Client: The target is the bacterial RsbT co-antagonist protein RsbRD N-terminal domain-containing protein: MVSQRLIDLVERSGEELTNRLVKDLLAREETRHLRELRHNRLYAQVYDVYNMLNSWLNSAMTKGKIVEHYVEMGREKYNEGIPLSEVIMTLMLIKRHLWLFAIEKKVFEPERNVENVLELNNRVVFFFDRIIWCVSVGYEGEQKEDTYRA

The starting minibinder is: GRLPSDEAESAAADLGYDIFSDNPLLYAVNLDIAASAKGASPEEREEARRRLRYFLYLVLLNYKGYTGSDEYSDEELRDIAEALTDAFFRRALS

Co-folded model of the target and the binder:
């Protein structure tokens, strides 16, 4: 199954995916404030997203646990001083890097049923759309608390 | 209704950019289908074209559902899928 091939790729290659993404993020002007984070912190945060995606695709993660996790990430990113636009760009790039890596590793070439490719795409898009919304909620919540105190 | 061929080509360029510039998976899979026709028999080329048109139609329907757009009917999306099919073949066989 093409979904299992993607899950297996992410599981065995999570470090390489994360290293490539972190290198890209640190080179980009659009995510320049991430340079202020310790490297191991940024690495751990990116690696965690790939692991959570795998858990979602394996049906090992409930929607409620994803919501709790990424609302908290949003609060953390606000407190780290990272602009929300950069948090969102990072999540978008994590998805883009996943697809580029899977294409490079030929995950999709054996797949004969194109509907399975579209279904897998939709499951991954749903995950990223959900967590983008969740981090925005957490970020806004933390920002409101800070503004109230000022 | 059906789209005139120049409108279908324009819509294919616009929707193609929107869909595929941020989704290299869907781009690569459609390009691979078109590329399978390189050096193929006439029957194999026609099969690749049918597969590509079908998948591109499904991609357009999926995008319409995702965006909620009413800009094009499902039938008009068939015309756009035909134009996209031509574009992928031009890209893959160039």
């Amino acid at each position: 199954m093409v979904s299992q091939r993607l899950i297996d790729l992410v599981e065995r290659s999570g470090e390489e995916l994360t290293n490539r993404l972190v290198k890209d993020l640190l080179a980009r002007e659009e995510t320049r404030h991430l340079r202020e984070l310790r490297h191991n912190r940024l690495y751990a945060q990116v690696y965690d997203v790939y692991n959570m995606l795998n858990s979602w695709l394996n049906s090992a993660m409930t929607k409620g646990k994803i919501v709790e996790h990424y609302v908290e990430m949003g609060r953390e990113k606000y407190n780290e001083g990272i602009p929300l636009s950069e948090v969102i760009m990072t999540l978008m790039l994590i998805k883009r890097h996943l697809w580029l890596f899977a294409i490079e590793k030929k995950v999709f070439e054996p797949e004969r049923n194109v509907e399975n490719v579209l279904e897998l795409n939709n499951r991954v898009v749903f995950f990223f759309d959900r967590i983008i919304w969740c981090v925005s909620v957490g970020y806004e919540g933390e920002q409101k608390e800070d503004t109230y105190r000022a | 209704g059906r789209l005139p061929s120049d409108e279908a080509e324009s819509a294919a360029a616009d929707l193609g950019y929107d869909i595929f510039s941020d989704n290299p998976l869907l781009y690569a899979v459609n390009l691979d289908i078109a590329a399978s026709a390189k050096g193929a028999s006439p029957e194999e080329r026609e099969e690749a074209r049918r597969r590509l048109r079908y998948f591109l139609y499904l991609v357009l329907l999926n995008y319409k559902g995702y965006t909620g757009s009413d800009e094009y009917s499902d039938e008009e999306l068939r015309d756009i899928a035909e134009a996209l099919t031509d574009a992928f073949f031009r890209r893959a066989l160039s």

Consultant: Every structure here, and every gain or loss in binding, is computed rather than measured.

Client: What does L26→I do to the binder?

Consultant: Predicted binding is much weaker. L26, in helix 2, rests against the target's N121, and with isoleucine the model cannot place the binder reliably. Branching next to the backbone may fit poorly here.

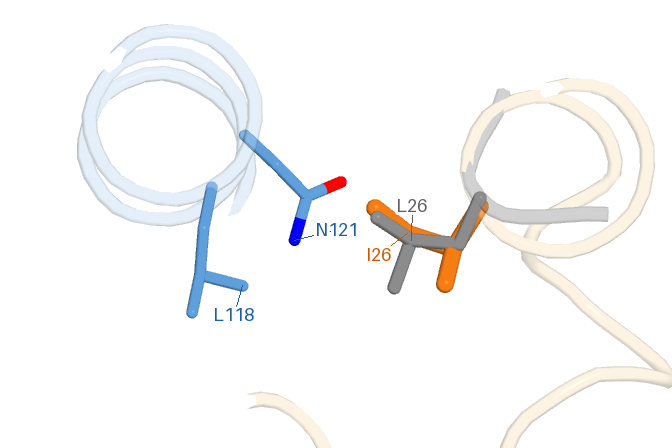
L26→I near the target's L118 and N121, with the old side chain gray, the new one orange and target residues blue. Each close-up shows one of several predicted models, with close polar atoms joined by dashes; the text counts only contacts that most of the models share.

Client: And N30→A?

Consultant: It ranks better and becomes the template. Neither side chain keeps steady contact with the target, so the benefit is probably indirect, perhaps from alanine stabilizing helix 2. Elsewhere, the binder's R51 gains a hydrogen bond to the backbone of target R112, while its F55 loses touch with target V117.

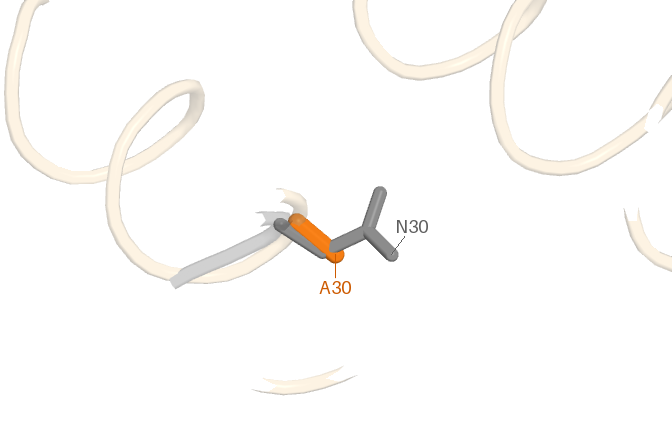
N30→A, with no target residue close enough to draw.

Client: How about P24→E + N62→T + Y66→L?

Consultant: This candidate is a far poorer predicted binder, with no dependable placement. In the template, P24 lies against the target's W99 and L100. N62 and Y66, in helix 3, hydrogen-bond to the target's N122 and D129, respectively. Putting charge beside a hydrophobic patch or removing those polar groups could hurt, but the effects cannot be separated.

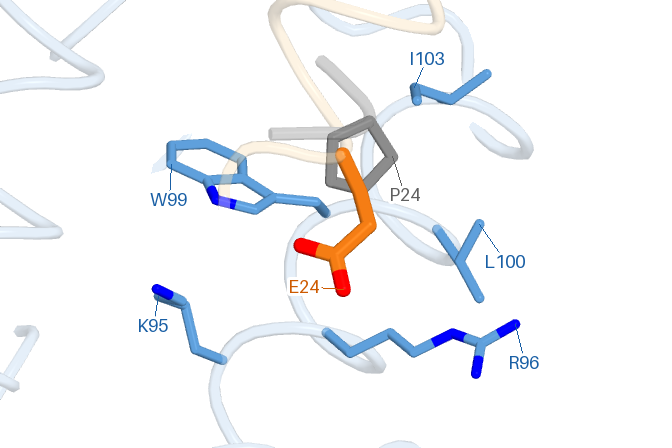
P24→E near the target's K95, R96, W99, L100 and I103.

Client: What comes of L3→F + L25→F + Y54→R?

Consultant: The combination is computed to be strongly unfavorable. Position 3, in a loop, makes no lasting target contact either way. F25 keeps leucine's contacts with the target's W99, F108 and V117 and adds N121. R54 forms a salt bridge with target E115 but gives up tyrosine's packing against it and V114. The binder's S21 also loses its backbone hydrogen bond to target R96. The salt bridge may not repay these losses, though no change is isolated.

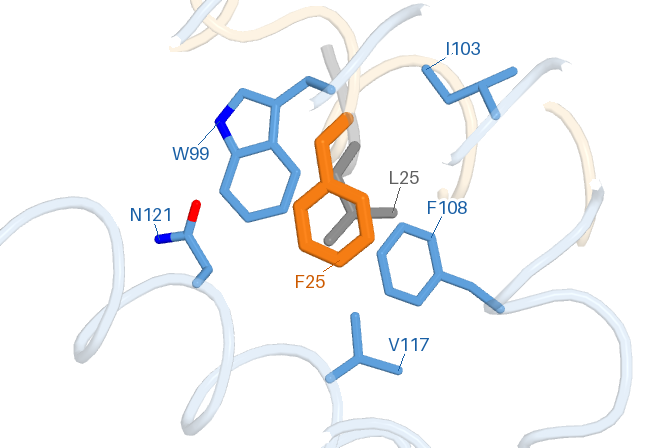
L25→F near the target's W99, I103, F108, V117 and N121.

Client: What about L58→Y?

Consultant: It ranks far worse. L58, in helix 3, only grazes the target's E115 and L118, yet tyrosine leaves the binding arrangement uncertain. Light contact need not mean there is room for a ring.

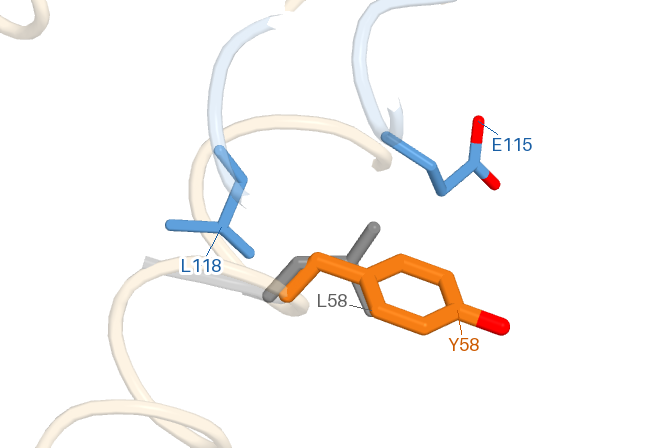
L58→Y near the target's E115 and L118.

Client: How does N23→I fare?

Consultant: By the model, it is much less likely to bind, and no convincing complex emerges. N23, in the loop before helix 2, hydrogen-bonds to the target's N121. Isoleucine's side chain cannot do that, and it may also disturb the turn into the helix.

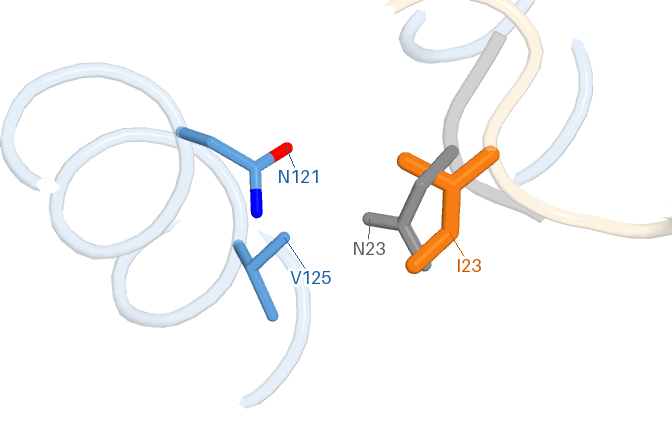
N23→I near the target's N121 and V125.

Client: And N23→L + L58→A + N62→I?

Consultant: Predicted binding is far weaker, again without a reliable placement. The amides that bond to the target's N121 and N122 give way to hydrocarbon, and alanine shortens the side chain facing its E115 and L118. The result at N23 fits the previous candidate, but any of these changes could contribute.

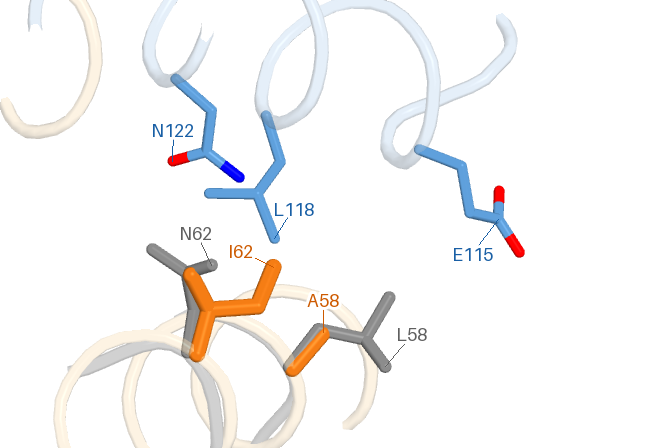
N62→I and L58→A laid onto the template's pose, near the target's E115, L118 and N122.

Client: What happens with P24→I?

Consultant: That is a much poorer predicted binder. Isoleucine retains proline's contacts with the target's W99 and L100 and also reaches R96. However, the binder's S21 and R51 lose their hydrogen bonds to target R96 and R112. Proline's rigidity at the start of helix 2 may matter more than added hydrophobic surface.

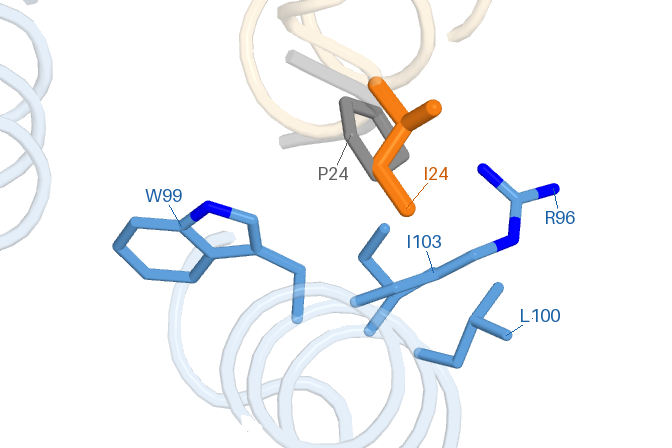
P24→I near the target's R96, W99, L100 and I103.

Client: What do you make of G16→A + L25→R + D32→F?

Consultant: This candidate is computed to be favorable and takes over as the template. Position 16 has no steady target contact, though alanine may firm up helix 1. R25 keeps leucine's contacts with the target's W99 and F108, trades V117 for I103, and hydrogen-bonds to N121. F32, in helix 2, lies against target E109, where aspartate had put like charges close together.

The binder's F55 also picks up target V117 and L118, while P24 shifts from target W99 to I103, and S21 and N23 lose their hydrogen bonds. Relief of repulsion and the bond from R25 are plausible benefits, but no single change earns the credit.

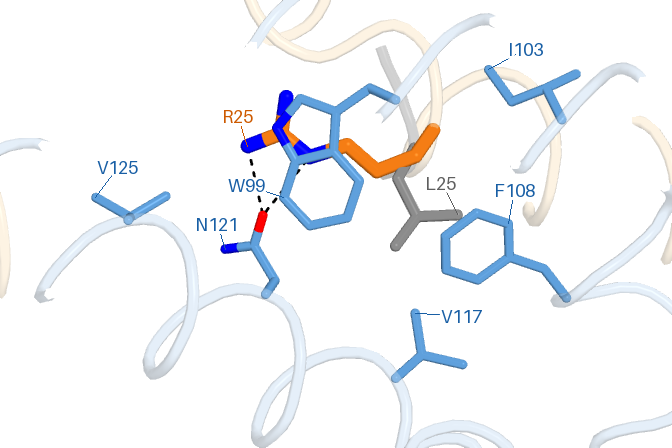
L25→R near the target's W99, I103, F108, V117, N121 and V125.

Client: How does R51→W compare?

Consultant: It ranks far worse, and the model settles on no trustworthy pose. In this template, R51 reaches from helix 3 to hydrogen-bond with the backbone of E111, in a target loop. Rigid, bulky tryptophan probably cannot reproduce that reach.

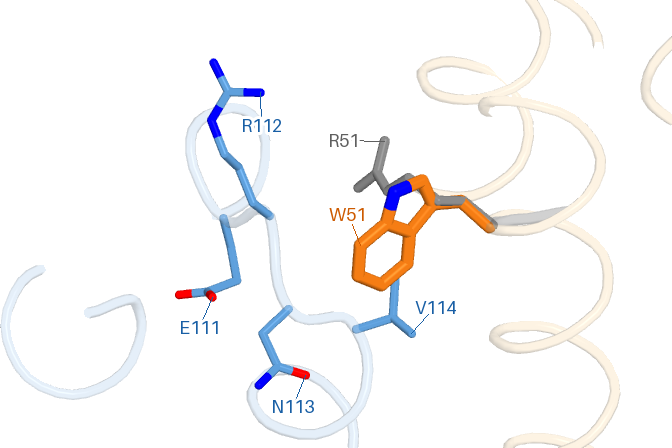
R51→W laid onto the template's pose, near the target's E111, R112, N113 and V114.

Client: And L26→Q + I33→L + L58→M?

Consultant: Together they make binding much less likely, by the model, and leave the placement unresolved. In the template, L26 brushes the target's V117 and N121, I33 skims V114, and L58 sits against E115 and L118. Glutamine adds polarity and the other changes alter shape, but these contacts do not reveal which matters.

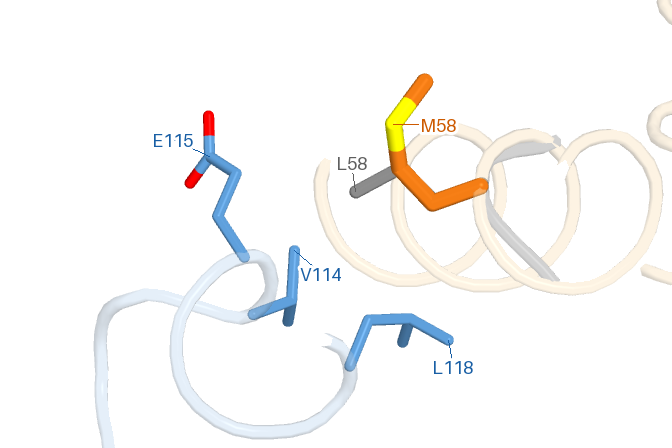
L58→M laid onto the template's pose, near the target's V114, E115 and L118.

Client: What does R25→E give?

Consultant: Predicted binding is stronger, so this is now the template. Glutamate preserves arginine's packing against the target's W99, I103 and F108 and its hydrogen bond to N121, and adds a hydrogen bond to W99. Its carboxylate can accept one from the indole NH, which arginine's side chain cannot.

The binder's S21 and N23 recover their bonds to target R96 and N121, and P24 meets target W99 again, although L58 loses target L118. The shorter side chain may let this region seat more snugly.

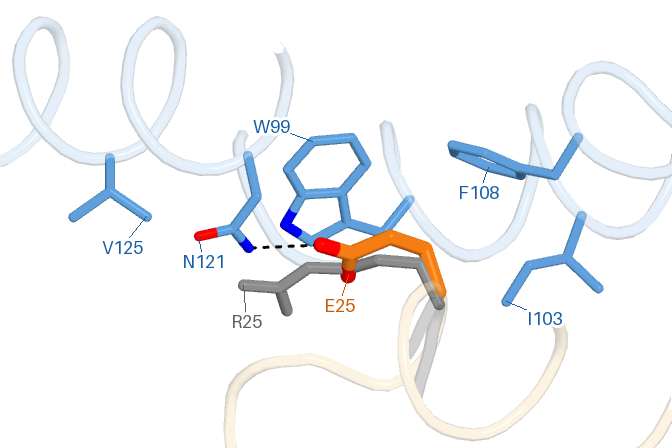
R25→E near the target's W99, I103, F108, N121 and V125.

Client: What about R51→E?

Consultant: The change is computed to be highly unfavorable, with no credible docked arrangement. R51 now bonds to the backbone of the target's E111 and R112 and leans on V114. Glutamate is shorter and cannot donate hydrogen bonds to backbone carbonyls. Taken with tryptophan, this suggests a need for a long, flexible donor.

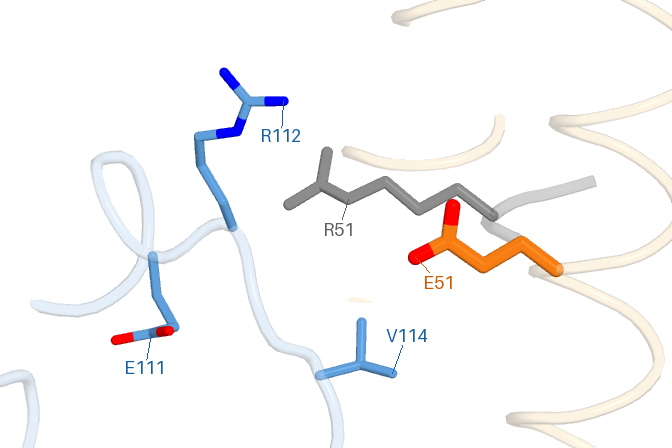
R51→E near the target's E111, R112 and V114.

Client: How does F55→Y do?

Consultant: It is a far poorer predicted binder. F55, in helix 3, nestles against the target's V114, V117 and L118, whereas tyrosine keeps only V114. The binder's R51 loses target V114 too, though L26 gains target L118. The hydroxyl probably suits this hydrophobic patch badly and displaces the ring.

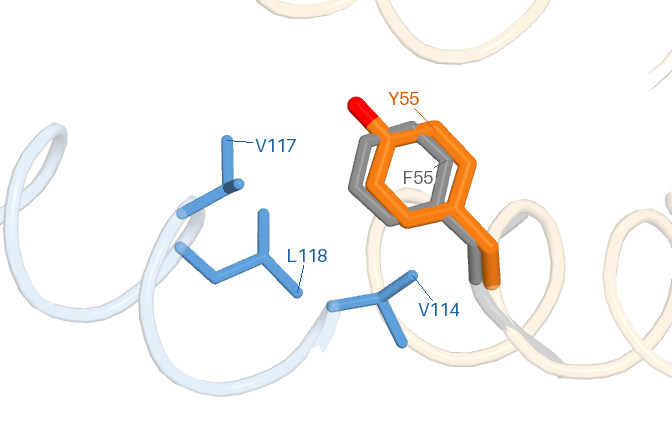
F55→Y near the target's V114, V117 and L118.

Client: And E25→L + F32→N + Y54→R?

Consultant: That candidate ranks much worse. L25 touches the target's W99, F108, V117 and N121 but lacks glutamate's hydrogen bonds. N32 scarcely reaches target E109, and R54 again trades tyrosine's packing for a salt bridge with target E115. The binder's V29 loses target F108, and its R51 loses target E111 and V114. Both candidates containing Y54→R fare poorly, but it is never tested alone.

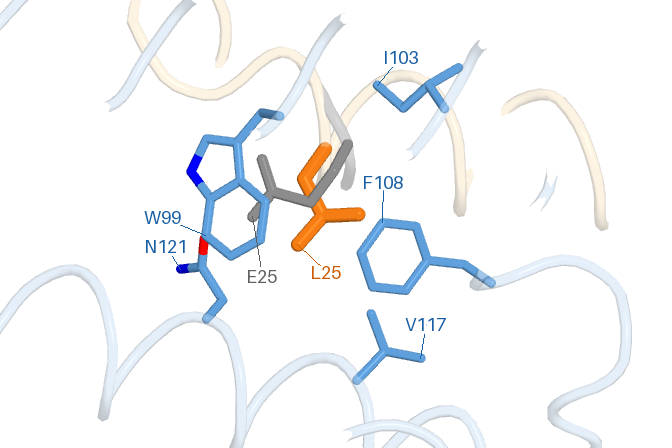
E25→L near the target's W99, I103, F108, V117 and N121.

Client: Which design comes out best?

Consultant: The one carrying G16→A + L25→E + N30→A + D32→F. It ranks far better than the start, and its predicted interface is confident. Its sequence is: GRLPSDEAESAAADLAYDIFSDNPELYAVALFIAASAKGASPEEREEARRRLRYFLYLVLLNYKGYTGSDEYSDEELRDIAEALTDAFFRRALS

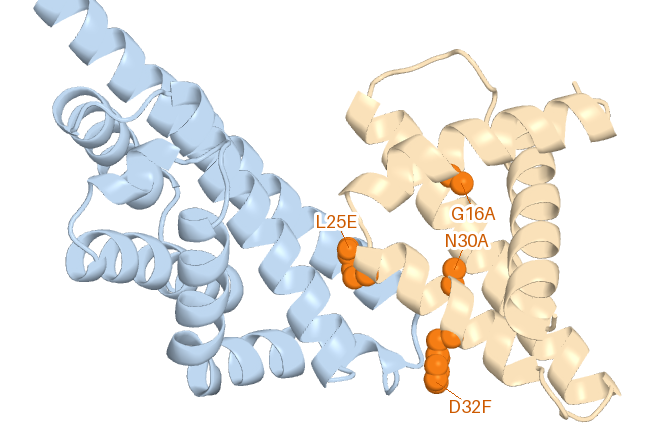
The whole final complex, with the target pale blue, the binder pale orange and side chains that differ from the start as orange spheres.

Client: So what does this target want from a binder?

Consultant: Around the target's W99, I103, F108 and N121, the predictions favor a hydrogen-bonding asparagine at binder position 23, a rigid proline at 24, a glutamate that both packs and accepts hydrogen bonds at 25, and leucine at 26. Along helix 3, they favor arginine at 51 for the target's loop backbone, and phenylalanine at 55 and leucine at 58 for the surface spanning its V114 to L118. Alanine is preferred at 30, outside the interface.

With less certainty, because they change only in groups, the predictions favor keeping the binder's Y54, N62 and Y66 bonded to the target's E115, N122 and D129, and phenylalanine at 32 beside its E109. They argue against removing interface hydrogen bonds, putting isoleucine at 23, 24 or 26, and putting tyrosine at 55 or 58. Even an extra contact or salt bridge can come with weaker predicted binding when other contacts slip.